Student: Which surface of the target does the binder cover? The target is a PadR family transcriptional regulator from Burkholderiaceae, possibly just one domain, and the binder is a nanobody, numbered sequentially along its chain.

Target: MKRQFLGLLARVYVLQFALEVPATVAMLADMLLQYGFQVDIGTVRPLLRTLQMEGYLESVLRDGIGRVYQLTERGREELAASRQHIDELHRRLHAELPTPDTPREA

Starting nanobody: QVKLEESGGGLVQAGRSLRLSCAASEHFDRFDLIGWFRQAPGKERESVAVIFTSNGSTSYADSVKGRFTISRDNAKKTLYLQMNSLKPEDTAVYYCAAYRPGGRFSLSWGQGTQVTVSS

Co-folded model of the target and the binder:
Amino acid sequence: MKRQFLGLLARVYVLQFALEVPATVAMLADMLLQYGFQVDIGTVRPLLRTLQMEGYLESVLRDGIGRVYQLTERGREELAASRQHIDELHRRLHAELPTPDTPREA
Amino acid sequence: QVKLEESGGGLVQAGRSLRLSCAASEHFDRFDLIGWFRQAPGKERESVAVIFTSNGSTSYADSVKGRFTISRDNAKKTLYLQMNSLKPEDTAVYYCAAYRPGGRFSLSWGQGTQVTVSS
Repeated sequence: MKRQFLGLLARVYVLQFALEVPATVAMLADMLLQYGFQVDIGTVRPLLRTLQMEGYLESVLRDGIGRVYQLTERGREELAASRQHIDELHRRLHAELPTPDTPREA
Repeated sequence: QVKLEESGGGLVQAGRSLRLSCAASEHFDRFDLIGWFRQAPGKERESVAVIFTSNGSTSYADSVKGRFTISRDNAKKTLYLQMNSLKPEDTAVYYCAAYRPGGRFSLSWGQGTQVTVSS
């Protein structure tokens, strides 16, 4: 359960990072580690391949640097949709349940 | 922690040029990536131009290719962004940033300099 939930969150973080900066797998892994994910290059590389296959990321091989990832236009749309869902969940989790009786005052 | 200070922003007419500078408290060879980023009102911060320091390779956002040029003077610890043929959509706060592995958070940021391009 925790691993599956963190996997979905890591996906959103990767899209956000790739929007912010053109990044190698090493940079993306380091950024995820700073946000508390237990990942390395070996666990992040398959995630990037999946996002690339889905059309959310594109990459260019740069001599002396390695493969550098950027967000596609489709990836920007996916990130925006993901943000809307996260915003809605955040709003719901912080909403107080309505009380049917009279207000209490101090 | 590196200190970054941007300067050179202002109000300019479309089609004109502006040059931004970023003074750093450390040599840029201490970082893996340095660059310029921008944030327009109501939008997400985006990369504009970056340098990968290991070999000097650069990357530009598609929207600025051919118009903007990133450069650096390592001796002066200064990063530059030459912005030509400015458009109203280039209006944003421009930030200098530097990335080093194992740091807290992904990038170290300056305070930003406002660029406003009027039509």

Tutor: It covers a helical face carrying the target's F17, M27, D30 and Q34, a loop with V21 and P22, and a hairpin from R62 to V68. All structures and binding effects we discuss are computed, not measured.

Student: The binder's L33, in CDR1, rests against the target's V21 and M27. What does L33A do?

Tutor: It is predicted to diminish binding, and the mutant has no reliable pose. Alanine is probably too short to reach those hydrophobic side chains.

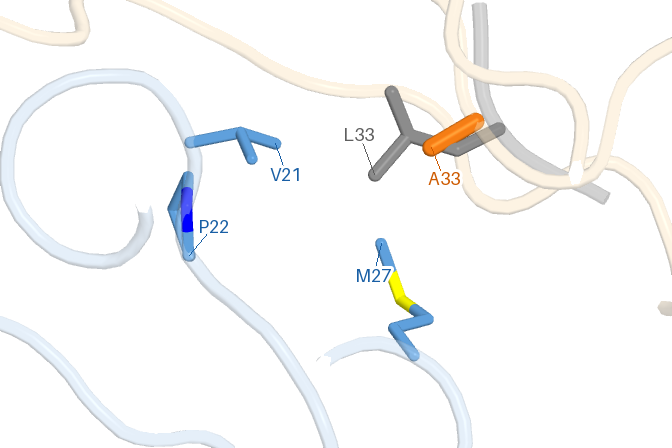
L33A beside the target's V21, P22 and M27, with the old side chain gray, the new one orange and target residues blue. Only one of the repeated predictions is pictured each time, with dashes for its possible hydrogen bonds; the description keeps to bonds found in a majority of the models.

Student: What about L33K with S54M, Y99L and S106F? S54 in CDR2 grazes the target's G64 and I65. In CDR3, Y99 lies on its M27 and hydrogen-bonds to D30, while S106 touches M31.

Tutor: Together they are predicted to diminish binding, with no dependable placement. Burying a charge or losing the tyrosine hydroxyl could each contribute.

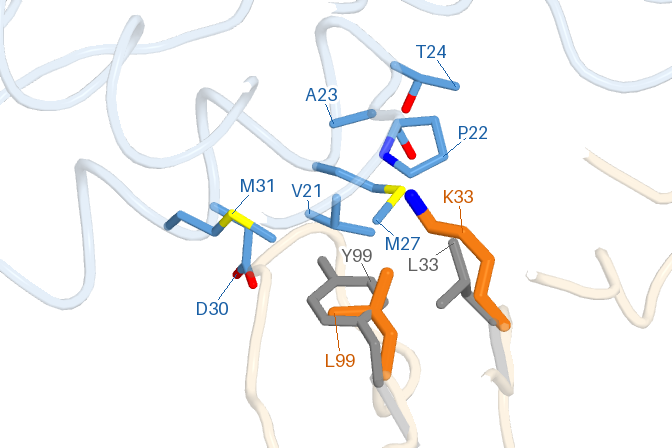
L33K and Y99L overlaid on the earlier pose, near the target's V21, M27 and D30.

Student: And T53V, S57D, P101L and R104A? In CDR2, T53 has no lasting contact and S57 hydrogen-bonds to the target's R62. In CDR3, P101 brushes its D30, and R104 its Q34.

Tutor: This mutant is predicted to boost binding and becomes the template, the design that further swaps build on. D57 forms a salt bridge with R62, and L101 settles against A26 and D30, while V53 and A104 contribute little contact. Charge pairing and added nonpolar surface may both help, but neither is tested alone.

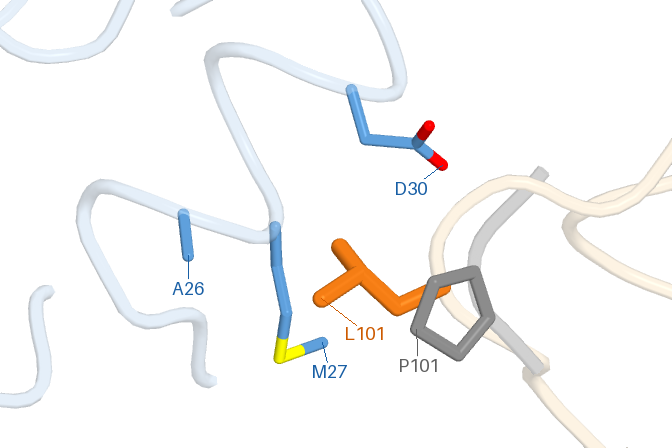
P101L with the target's A26, M27 and D30.

Student: L107 in CDR3 makes no consistent contact with the target. How does L107F fare?

Tutor: The swap is predicted to boost binding, so it joins the template. F107 meets the target's F17 and V21, and the binder's L101 now reaches M27 too. The ring seems to cover a hydrophobic patch that leucine misses.

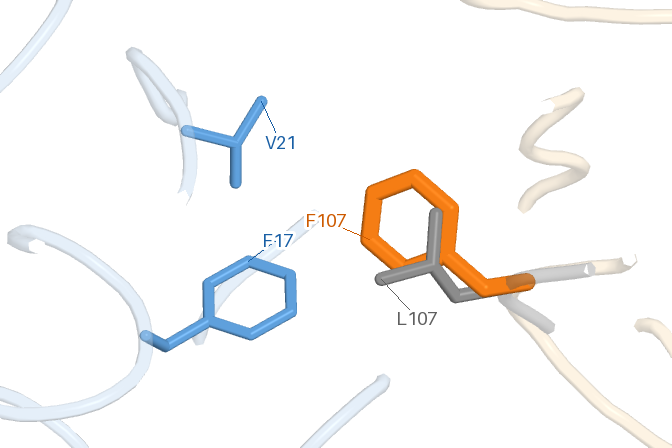
L107F with the target's F17 and V21.

Student: Suppose L33E is paired with R100P? L33 still sits on the target's V21 and M27, and R100 in CDR3 only skims D30.

Tutor: Predicted binding diminishes sharply, and no trustworthy pose emerges. A carboxylate would suit that oily patch poorly, though proline might also distort CDR3.

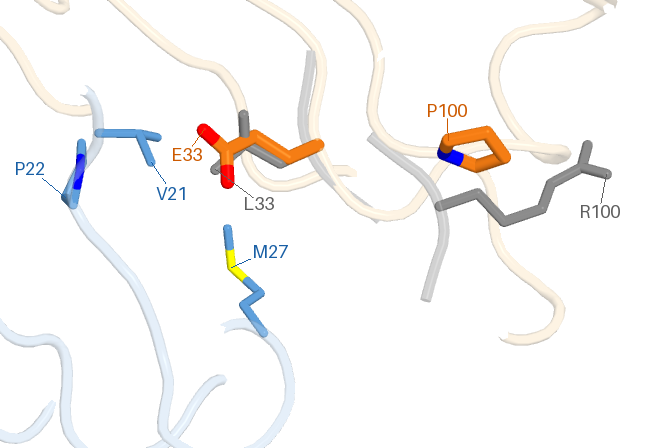
L33E and R100P overlaid on the earlier pose, near the target's V21, P22 and M27.

Student: G103 in CDR3 hydrogen-bonds through its backbone to the target's Q34. What happens with G103P?

Tutor: It is predicted to diminish binding greatly, leaving the placement uncertain. Proline lacks an amide hydrogen and restricts the backbone, and either could disrupt that bond.

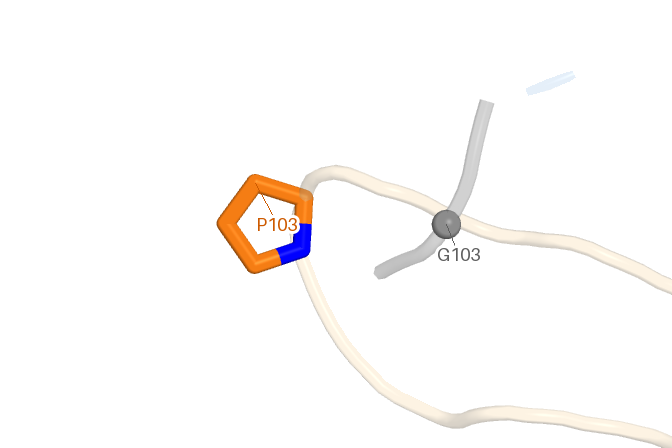
G103P overlaid on the earlier pose.

Student: And G103R, at that same backbone contact?

Tutor: Binding is predicted to stay about level, and the template keeps glycine. R103 preserves the bond to Q34, although the binder's Y99 loses one it makes in the template to the target's M27 backbone. Since a long side chain fits, proline's problem is probably its backbone.

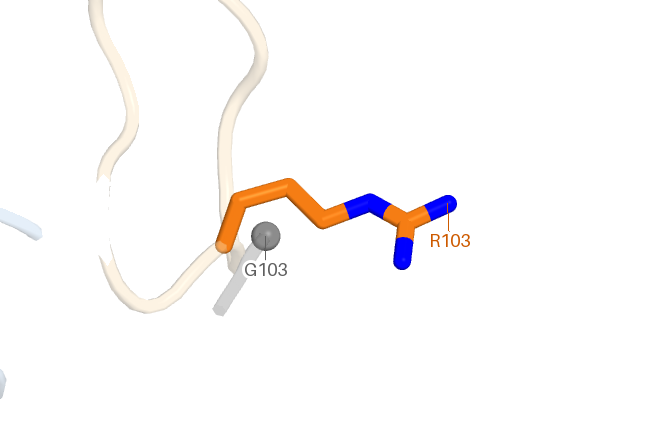
A close-up of G103R in the binder.

Student: In CDR2, F52 leans on the target's I65 and V68, while S59 lightly touches P22 and R62. What of F52D with S59T?

Tutor: The pair is predicted to diminish binding severely, with no convincing pose. Putting a charge against the hairpin's hydrophobic face is the likelier cause, though the swaps aren't separated.

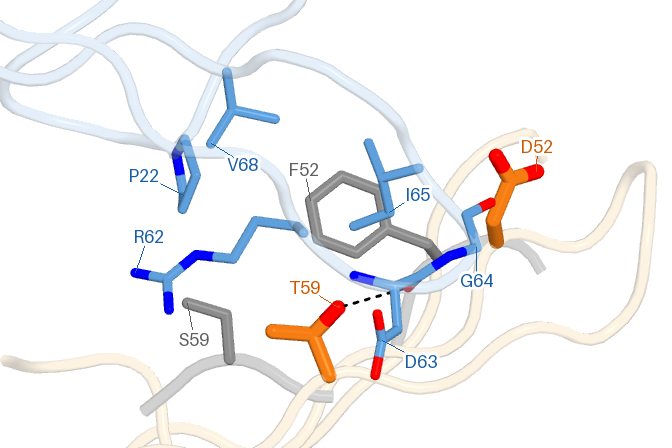
F52D and S59T with the target's P22, R62, I65 and V68.

Student: Then F52I alone, keeping something hydrophobic against I65 and V68?

Tutor: That too is predicted to diminish binding steeply, and the pose is unresolved. Hydrophobicity alone seems insufficient, so the ring's reach or flat shape probably matters.

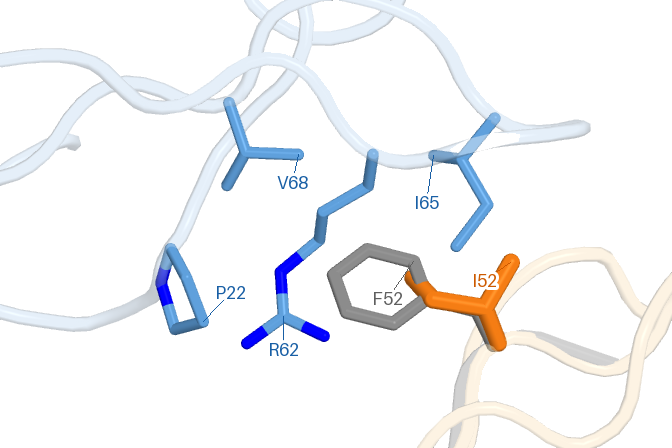
F52I overlaid on the earlier pose, near the target's P22, I65 and V68.

Student: What about F52P, N55A, Y99F and R100P together? N55 in CDR2 hydrogen-bonds to the target's D63 backbone and touches I65. F52 lies on I65 and V68, Y99 bonds to M27 and D30, and R100 grazes D30.

Tutor: Predicted binding diminishes drastically, without a credible pose. The mutant gives up a ring and hydrogen-bonding groups while adding prolines, so no single cause stands out.

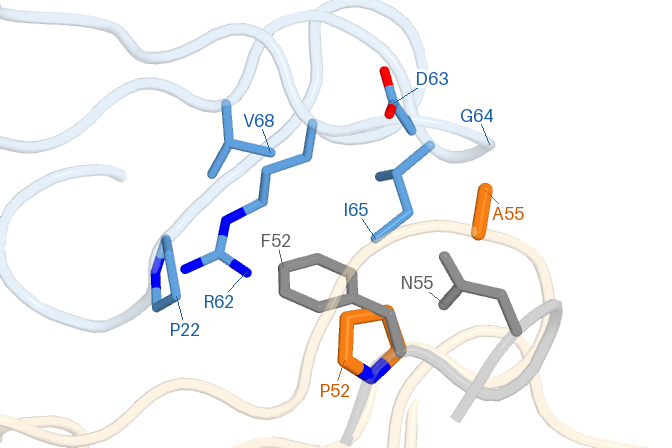
F52P and N55A overlaid on the earlier pose, near the target's D63, I65 and V68.

Student: The template's F107 contacts the target's F17 and V21. How does F107D compare?

Tutor: It is predicted to diminish binding by a wide margin. D107 holds no steady contact, and hydrogen bonds disappear from the binder's Y99 to the M27 backbone and from its S106 to D30 and Q34. The ring may therefore also steady the rest of CDR3.

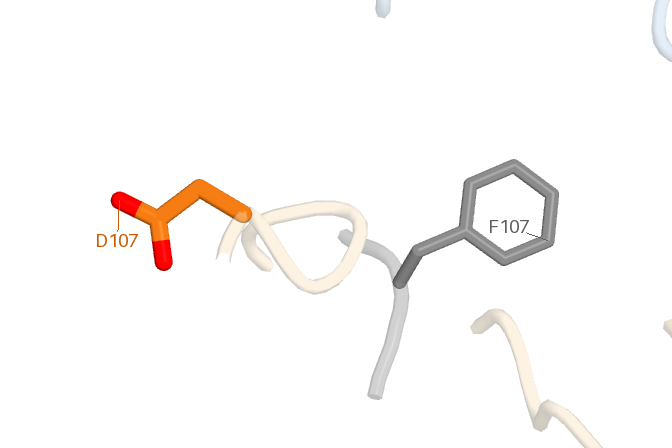
F107D, with the earlier binder overlaid on the new pose.

Student: Consider V50A, F52W, T58L and S106H. In CDR2, V50 touches the target's P22, F52 covers I65 and V68, and T58's backbone bonds to R62. S106 bonds to D30 and Q34.

Tutor: The combination is predicted to diminish binding, so the template stands. W52 spreads onto P22, T24 and M27, L58 and H106 keep their hydrogen bonds, and F107 reaches the target's M31. But A50 leaves P22, L33 loses V21 and M27, and Y99 loses its bond to the M27 backbone. Tryptophan may crowd out its neighbors, though the shortened position 50 could also be responsible.

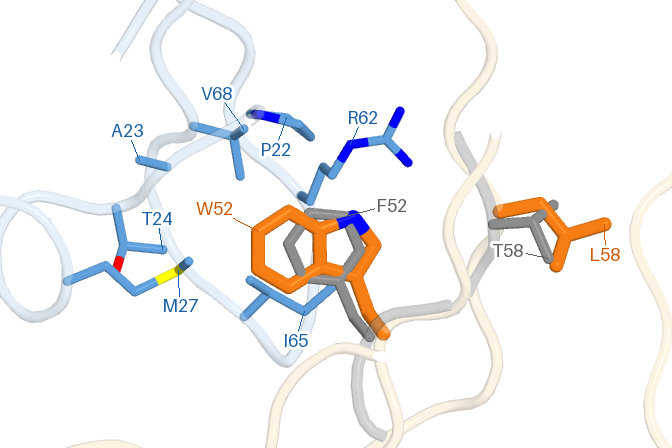
F52W and T58L with the target's P22, T24, M27, R62, I65 and V68.

Student: What does T58K do to that backbone bond with the target's R62?

Tutor: The bond fades to a glancing contact, yet predicted binding is essentially unchanged, and threonine stays. The binder's Y99 also loses its bond to the M27 backbone, which suggests neither bond is crucial.

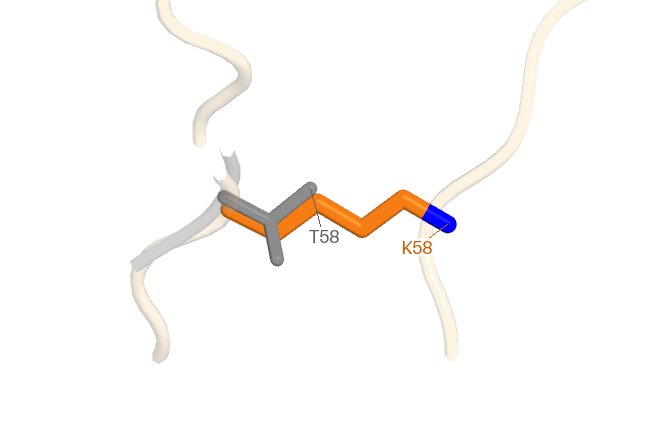
A close-up of T58K in the binder.

Student: G102 in CDR3 makes a backbone hydrogen bond to the target's D30. What about G102L?

Tutor: Here the swap is predicted to diminish binding heavily. L102 hardly reaches D30, L101 comes off M27, and S106 loses its bonds to D30 and Q34. The loop probably needs glycine's small size or flexibility to lie against the helix.

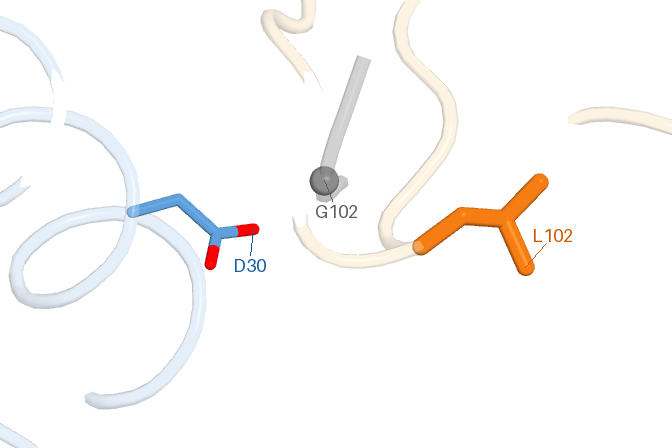
G102L with the target's D30.

Student: And S54A with S59I? S54 just brushes the target's G64 and I65, and S59 its P22 and R62.

Tutor: These are predicted to boost binding, and both enter the template. I59 nestles against P22 and R62, while A54 makes no stable contact. Isoleucine plausibly fills space beside the proline ring and arginine's aliphatic stem, although alanine's share is unknown.

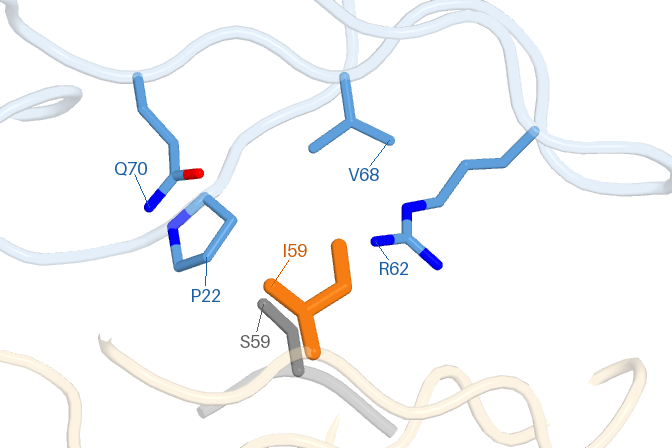
S59I with the target's P22, R62, V68 and Q70.

Student: V50 also sits against the target's P22. How does V50L do?

Tutor: Binding is predicted to diminish substantially. L50 still touches P22, but the binder's framework loosens: E44 stops packing on the target's R83, and E46 loses both L19 and its salt bridge to R76. The longer side chain may tilt the nanobody away.

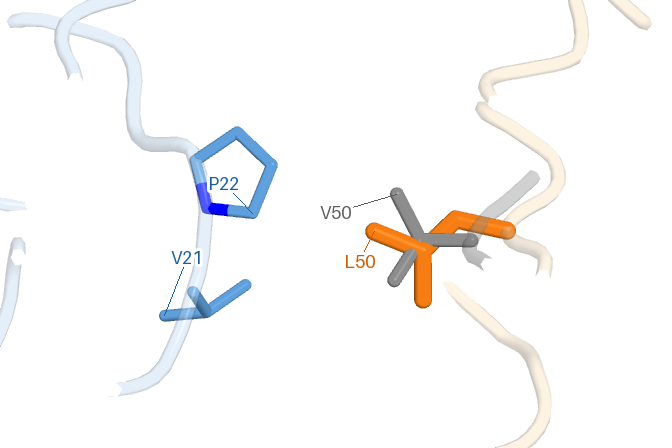
V50L with the target's V21 and P22.

Student: In this template, S106 hydrogen-bonds to the target's Q34. What does S106E give?

Tutor: It is predicted to diminish binding. E106 finds no steady partner. The binder's F105 gains contact with Q34, but E46 leaves L19 and Y99 loses its bond to the M27 backbone. Repulsion from the target's nearby D30 is a plausible reason.

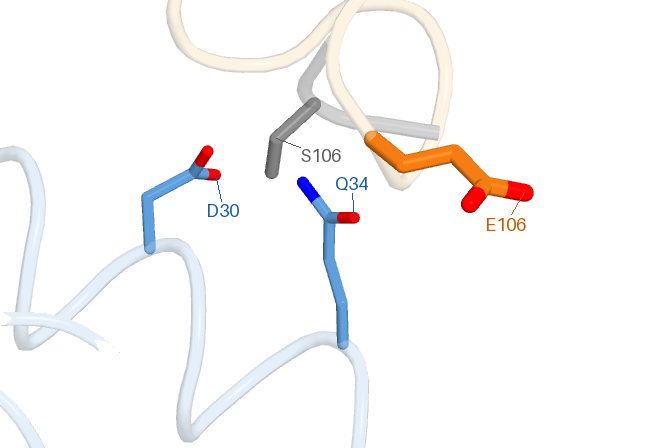
S106E with the target's D30 and Q34.

Student: Which design comes out best overall?

Tutor: The template carrying T53V, S54A, S57D, S59I, P101L, R104A and L107F. It is predicted to boost binding greatly over the start, with moderate confidence in the modelled interface.

Final nanobody: QVKLEESGGGLVQAGRSLRLSCAASEHFDRFDLIGWFRQAPGKERESVAVIFVANGDTIYADSVKGRFTISRDNAKKTLYLQMNSLKPEDTAVYYCAAYRLGGAFSFSWGQGTQVTVSS

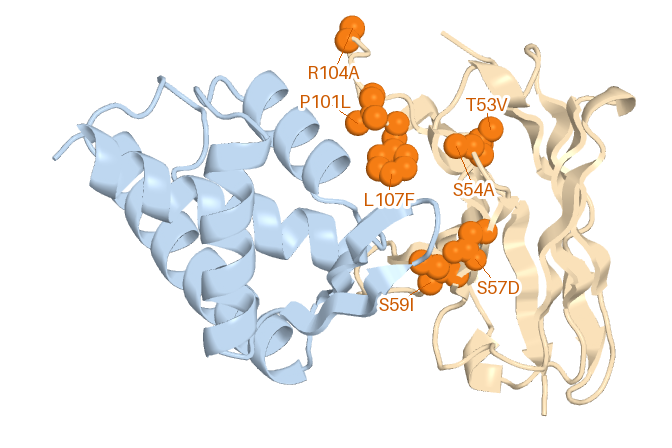
The final complex, with the target pale blue, the binder pale orange and side chains that differ from the start as orange spheres.

Student: So what does this target want from a binder?

Tutor: The predictions favor well-fitted hydrophobic side chains: leucine at binder position 33 against the target's V21 and M27, phenylalanine at 52 on I65 and V68, phenylalanine at 107 on F17 and V21, and valine at 50 on P22. Isoleucine at 59, leucine at 101 and aspartate at 57 also belong to the favored design, though each arrives with other swaps.

Polar contacts surround that core. The binder's D57, E44 and E46 pair with the target's R62, R83 and R76, while Y99, S106 and the backbone at 102 and 103 engage D30 and Q34. Position 58 tolerates lysine and 103 arginine, without predicted gain.

The predictions argue against charges on the hydrophobic patches, shrinking 33, losing the ring at 52, enlarging 50 or 102, proline at 103 and an acid at 106.